# Mutating a nanobody against the flagellar basal-body rod protein FlgC

Target, bacterial FlgC: MGFLDGMDISASGLTAQRLRMDVISDNIANIDTTRTESGDPYKRKYVVLQERPNNFSDILGSSLLSKTAGGVVVSEIGEDASQGELVYDPSNPDANQDGYVEMPNVDITQEMVDMISAYRSYEANVTSFNAYKEMAVKTLEIGK

Starting nanobody, numbered sequentially rather than by an antibody scheme: EVQLVESGGGLVQAGGSLRLSCVASGITSDLIFLAWYRQPPGNERDWVATIIAFLERYADSVKGRFTVSRDNAKNTLYLQMNSLEPEDTATYYCWDFERNIWGQGTLVTVSS

Predicted complex (target, then binder):
């Protein structure tokens, strides 16, 4: 159950960007990981987003609210299977018979760019959410 | 506009320590995507350390000896350099890689 909580996270801009930052952080942390538990080098991971699945009864039952509550959900965490750079290091226990080690297929420059994008999107969503929360609290104070 | 100014460089004996500062001006948001690079005499710039939001990364050659830190109240990035070696001699630059702005550099010379 705990390991599936990420897949149960309901769609929101904050949740999607937070998961994206976590995945990018893992890629950066593993940029030199030539051997994982499977025996293979680390492969770059990424978040796959999809539109919240349309449900015909949801559309009919709550058209305006469903549209505003809809959005994207994380459908999976993907893995890029492409081969990383081969580096000559014959003393490395992970080297092949020609003395080359396959490095993770993580491009640090691209991960840095992706982190900036994810973080600034997250920051913007936090600012917007706090503004809406304050308005909602004030409306409830006025209410009955 | 954002401008970066490094300071704290100088001459130090091997085994010594220096702390470099990178002060930013013209800031409209937090400094959180910053890096230190160094250019040894007659060589290309080499990566030293990076802050990526809440992550810190270091080149293998400086890991354990150098530490980055940030003081958002002062808009300043620091590089604490300990156990300096002559191979650390270089001009050190800070780089805001979100805005693609470099500082002017500060020279560090480590004598043997």
């Amino acid at each position: 159950m705990g390991f599936l909580d990420g897949m149960d996270i309901s769609a929101s801009g904050l949740t999607a960007q937070r998961l994206r930052m976590d995945v990018i952080s893992d890629n950066i942390a593993n940029i030199d990981t030539t051997r994982t538990e499977s025996g293979d080098p680390y492969k770059r991971k990424y978040v796959v987003l999809q539109e919240r699945p349309n449900n015909f009864s949801d559309i009919l039952g709550s058209s305006l609210l469903s549209k505003t509550a809809g959005g994207v959900v994380v459908s999976e965490i993907g893995e890029d299977a492409s081969q990383g750079e081969l580096v000559y290091d014959p003393s490395n226990p992970d080297a092949n018979q020609d003395g080359y080690v396959e490095m993770p297929n993580v491009d640090i420059t691209q991960e840095m760019v992706d982190m900036i994008s994810a973080y600034r999107s997250y920051e913007a969503n936090v600012t917007s959410f706090n503004a809406y929360k304050e308005m909602a609290v004030k409306t409830l104070e006025i209410g009955k | 506009e954002v401008q970066l100014v490094e300071s704290g460089g100088g001459l130090v004996q091997a085994g010594g320590s220096l702390r470099l500062s990178c002060v930013a001006s013209g800031i409209t948001s937090d400094l959180i995507f910053l890096a230190w690079y160094r250019q040894p005499p007659g060589n290309e710039r080499d990566w030293v350390a990076t802050i990526i939001a809440f992550l810190e990364r270091y080149a293998d050659s400086v890991k354990g000896r150098f530490t980055v830190s940030r003081d958002n109240a002062k808009n300043t990035l620091y590089l604490q350099m300990n156990s300096l070696e002559p191979e650390d001699t270089a001009t050190y630059y800070c780089w805001d890689f979100e805005r693609n702005i470099w500082g002017q550099g500060t020279l560090v010379t480590v004598s043997s």

Every structure and outcome here comes from computer prediction, and none from a binding experiment.

## Round 1

The starting nanobody has no reliable pose, so its contacts are unknown. What follows from mutating its CDR1, I to V at position 32 and F to W at position 33?

Prediction: Computed binding goes down. The pose stays uncertain, leaving no contacts to explain why.

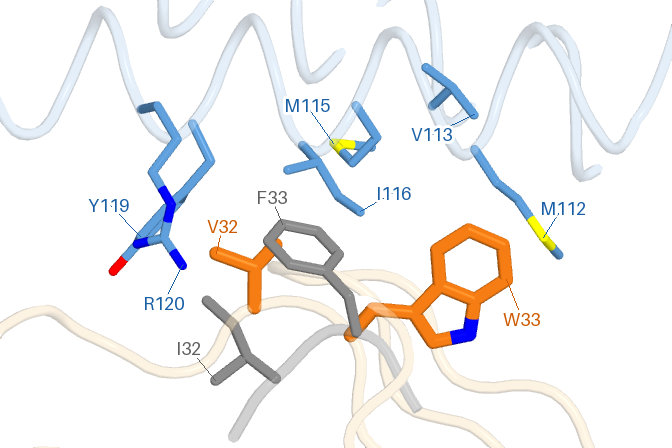
Binder positions 32 (I to V) and 33 (F to W) near FlgC I116, Y119 and R120, with old side chains gray, new ones orange and target residues blue. These views use one predicted model apiece and draw its polar contacts as dashes; the text counts only contacts that most of the models share.

## Round 2

What does A to G at position 53, in the binder's CDR2, do?

Prediction: It impairs modelled binding, again without a reliable pose. Glycine may make the loop too flexible.

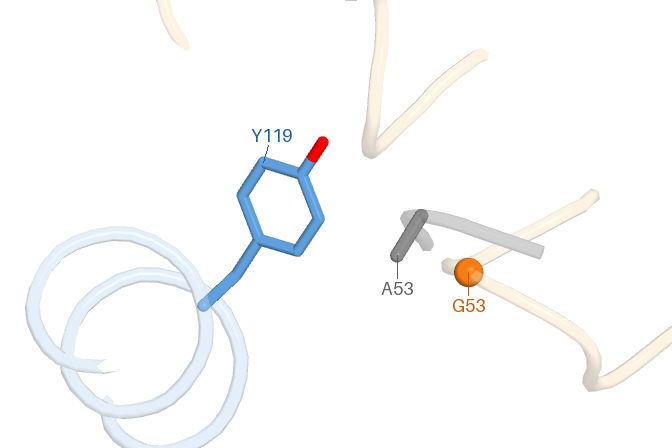
A to G at binder position 53, with FlgC Y119.

## Round 3

Binder R57, in CDR2, has no dependable contacts yet. How does R to V at position 57 fare?

Prediction: The modelled interface improves, and this becomes the reference. A pose emerges, with V57 against FlgC S25 and A29. These small helix residues probably suit a compact, nonpolar neighbor better than a long, charged one.

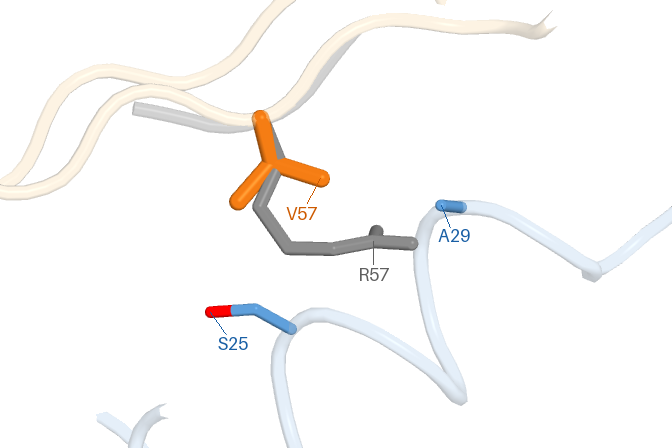
R to V at binder position 57, with FlgC S25 and A29 and the old binder overlaid on the new pose.

## Round 4

Binder F33 touches FlgC I116, Y119 and R120, V57 meets S25 and A29, and E98 in CDR3 contacts I116 and forms a salt bridge with R120. What if we combine F to W at position 33, V to N at position 57 and E to D at position 98?

Prediction: Computed binding falls sharply, and the pose becomes unreliable. A bulkier ring, lost nonpolar contact or a shorter acid could each contribute.

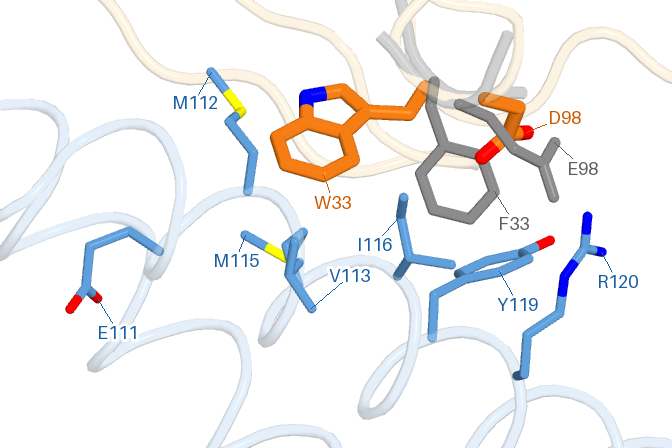
F to W at binder position 33 and E to D at position 98, overlaid on the earlier pose near FlgC I116, Y119 and R120.

## Round 5

In CDR2, binder I52 lies against FlgC M115 and Y119, and L55 against M21. What comes of I to G at position 52 with L to T at position 55?

Prediction: The variant is a better predicted binder and becomes the reference. G52 only grazes M115, T55 meets S25, and binder F54 gains contact with Y119. Smaller neighbors may let that ring settle, though neither mutation is tested alone.

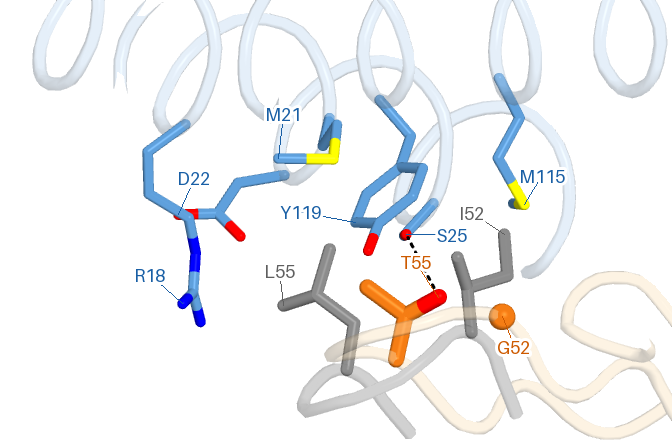
I to G at binder position 52 and L to T at position 55, with FlgC M21, S25, M115 and Y119.

## Round 6

Binder I32 touches FlgC Y119, while F54 nestles among R18, M21, Y119 and Y122. How do I to G at position 32 and F to Y at position 54 affect binding?

Prediction: The modelled interface deteriorates badly, leaving no trustworthy pose. Losing a nonpolar side chain, forcing a hydroxyl into a snug site, or both may be responsible.

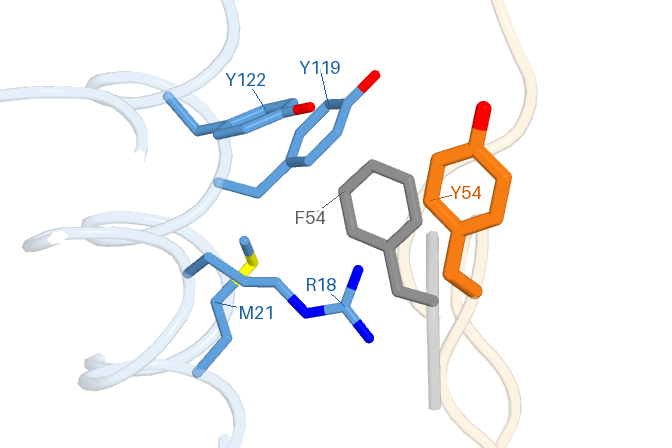
F to Y at binder position 54, overlaid on the earlier pose among FlgC R18, M21, Y119 and Y122.

## Round 7

Binder T50, in CDR2, rests on FlgC M112 and M115. What is the effect of T to F at position 50?

Prediction: This mutation is predicted to be severely damaging, and no reliable pose remains. Methionines often welcome aromatic rings, but here there is probably too little room.

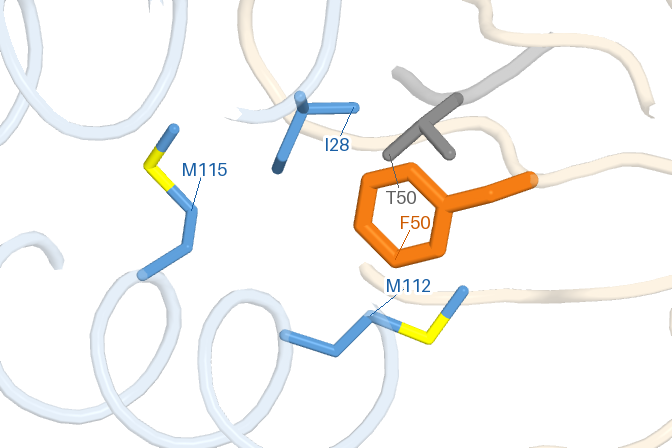
T to F at binder position 50, with FlgC I28, M112 and M115.

## Round 8

Binder I32 and A53 both touch FlgC Y119. What happens with I to L at position 32 and A to P at position 53?

Prediction: Computed binding goes up, giving a new reference. Both residues still touch Y119. Leucine may fit the ring better, or proline may stiffen CDR2; their effects cannot be separated.

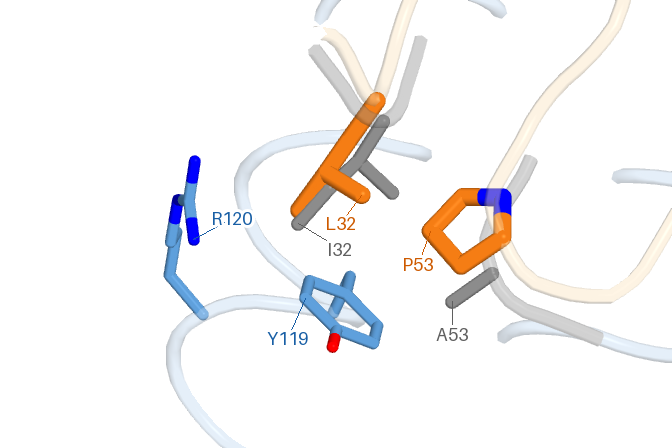
I to L at binder position 32 and A to P at position 53, with FlgC Y119 and R120.

## Round 9

In CDR3, binder F97 covers FlgC M112 and I116. How does the design respond to F to A at position 97?

Prediction: It is a far poorer predicted binder. A97 only brushes I116. Binder F54 loses R18, L32 gains R120, and D30 approaches the like-charged target E123. With these neighbors, removing the ring seems to shift the fit unfavorably.

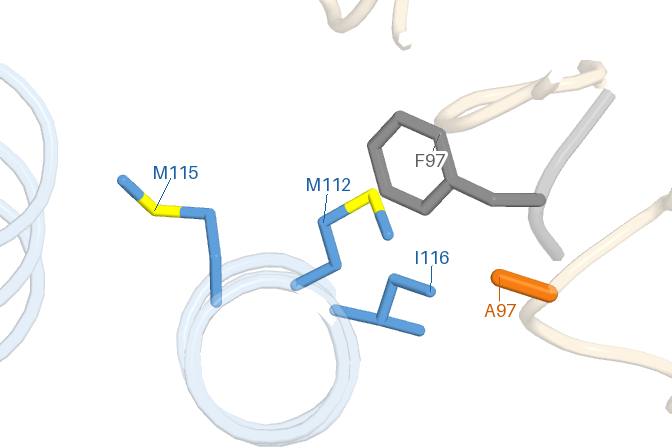
F to A at binder position 97, with FlgC M112, M115 and I116.

## Round 10

Binder S29, in CDR1, makes no lasting target contact, while T55 hydrogen-bonds to FlgC S25 and touches M115. What do S to G at position 29 and T to N at position 55 do?

Prediction: The pair is predicted to be tolerated, with little change, so the reference stays. G29 makes no lasting contact either, and N55 keeps the hydrogen bond, which may matter more than its M115 contact. Binder V57 gains S25, while D60 leaves target D32.

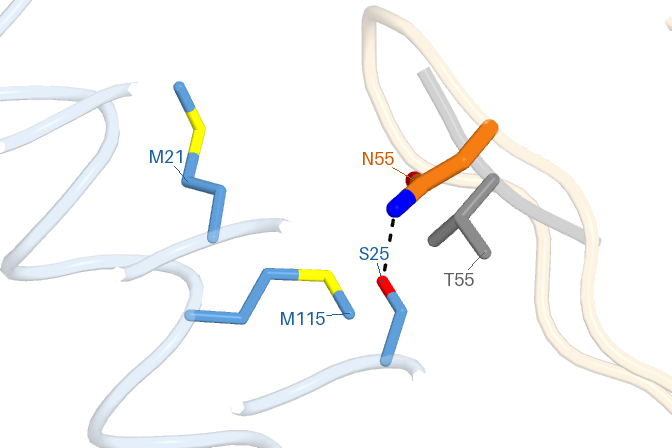
T to N at binder position 55, with FlgC M21, S25 and M115.

## Round 11

Binder L32 leans on FlgC Y119. What about L to F at position 32?

Prediction: Computed binding goes down. F32 still touches Y119, so the contacts do not explain the drop; a rigid ring may simply fit less well.

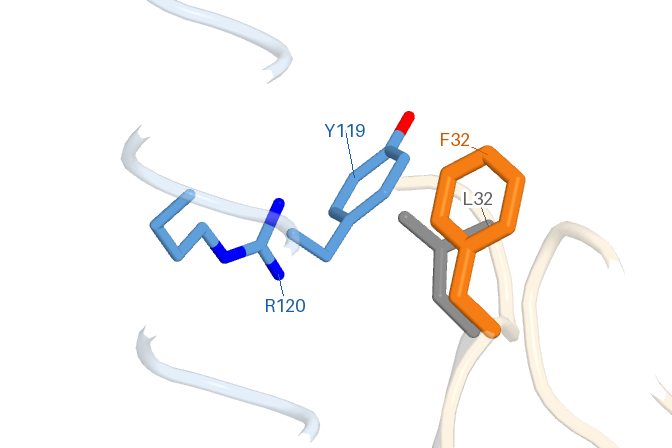
L to F at binder position 32, with FlgC Y119 and R120.

## Round 12

Binder L34, in CDR1, has no consistent target contact, G52 grazes FlgC M115, and F97 covers M112 and I116. What results from L to M at position 34, G to A at position 52 and F to A at position 97?

Prediction: Together they are predicted to be advantageous and form the new reference. M34 lightly touches M112, A52 still grazes M115, and A97 contacts M112. Binder W95 gains T109, and D60 moves away from the like-charged target D32. Since A97 alone is predicted to be very damaging, one or both companions apparently compensate, perhaps by adjusting how the loops sit.

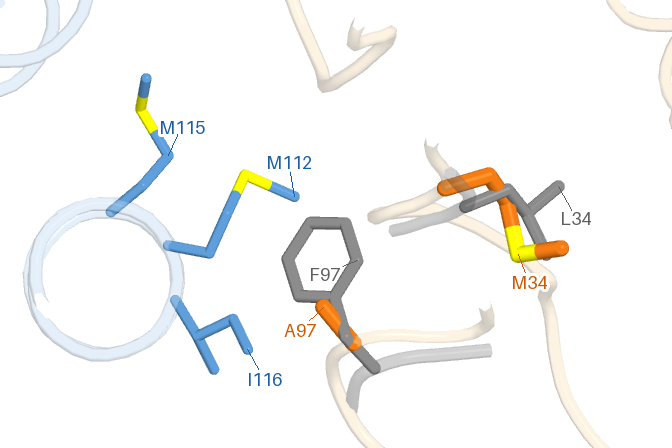
L to M at binder position 34 and F to A at position 97, with FlgC M112, M115 and I116.

## Round 13

Binder F33 sits against FlgC M115, I116 and Y119, and P53 against Y119. Where do F to Y at position 33 and P to N at position 53 lead?

Prediction: The modelled interface deteriorates greatly, and the pose is no longer dependable. Both mutations bring polar groups to a largely nonpolar patch, so either could be responsible.

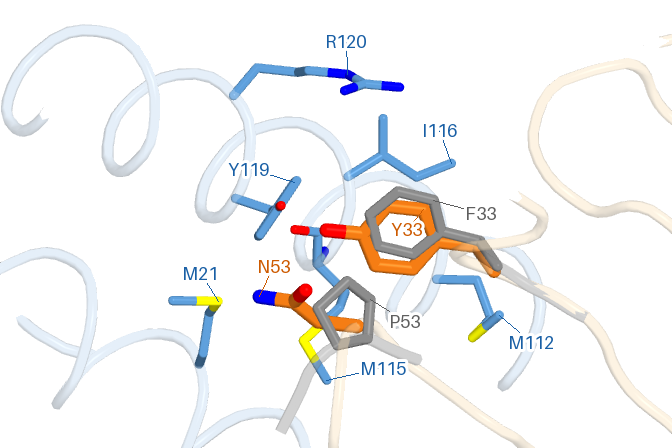
F to Y at binder position 33 and P to N at position 53, overlaid on the earlier pose near FlgC M115, I116 and Y119.

## Round 14

With binder F33 again against FlgC M115, I116 and Y119, what does F to V at position 33 do?

Prediction: Computed binding drops steeply. V33 touches M112, M115 and I116 but misses Y119. Binder T55 loses its hydrogen bond and A97 loses M112, while A35 gains M112, L32 gains R120, and D30 nears the like-charged target E123. The phenylalanine ring probably helps seat the whole interface.

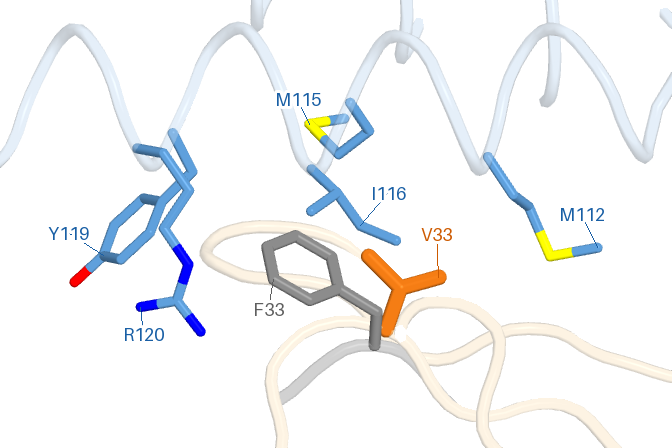
F to V at binder position 33, with FlgC M112, M115, I116 and Y119.

## Round 15

Binder F33 contacts FlgC M115, I116 and Y119, T50 touches M112, and F54 lies among R18, M21, Y119 and Y122. How do F to W at position 33, T to A at position 50 and F to W at position 54 fare together?

Prediction: They strongly impair modelled binding. W33 and A50 keep the same partners, but W54 reaches only M115 and Y119. Binder W47 loses I28, P53 loses Y119, and T55 loses its hydrogen bond. Binder Y37 gains a hydrogen bond to T109 and W95 gains V113, while D60 nears the like-charged target D32. The larger rings may displace the binder, though no mutation is isolated.

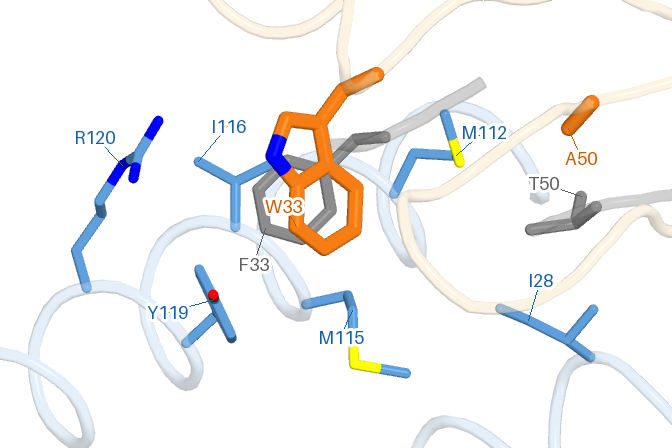
F to W at binder position 33 and T to A at position 50, with FlgC M112, M115, I116 and Y119.

## What FlgC wants from a binder

The best design comes from round 12 and also carries the mutations kept in rounds 3, 5 and 8. It is a far better predicted binder than the start, with a moderately confident interface.

Final nanobody: EVQLVESGGGLVQAGGSLRLSCVASGITSDLLFMAWYRQPPGNERDWVATIAPFTEVYADSVKGRFTVSRDNAKNTLYLQMNSLEPEDTATYYCWDAERNIWGQGTLVTVSS

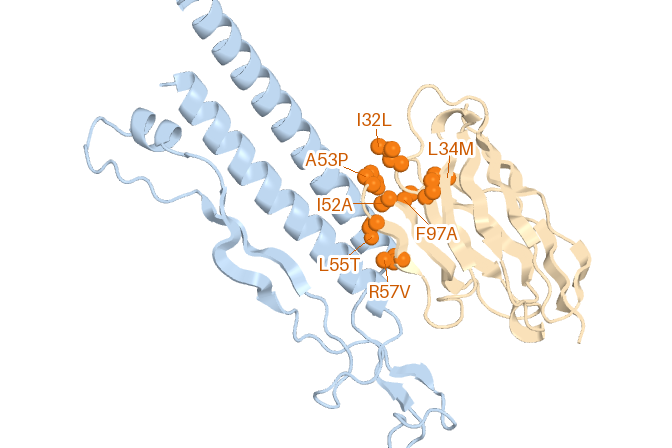
The final complex, with FlgC pale blue, the nanobody pale orange and mutated side chains as orange spheres.

The predictions favor closely fitted, mostly nonpolar contact with FlgC's helices. Binder F33 covers target M115, I116 and Y119, while F54 sits among R18, M21, Y119 and Y122. Binder L32 and P53 also meet Y119. Framework W47 lies on target I28, I31 and I108, and W95 on T109 and M112.

Compact side chains are favored at binder positions 50, 52 and 57, with T50 on target M112 and V57 on S25, I28 and A29. Position 55 takes threonine or asparagine, hydrogen-bonded to target S25. Binder E98 forms a salt bridge with target R120, though its value is never tested alone.

The predictions argue against replacing binder F33 or F54, although F54 is only changed alongside other mutations. They also disfavor phenylalanine at positions 32 and 50, glycine at 53, arginine at 57, and alanine at 97 without the accompanying M34 and A52.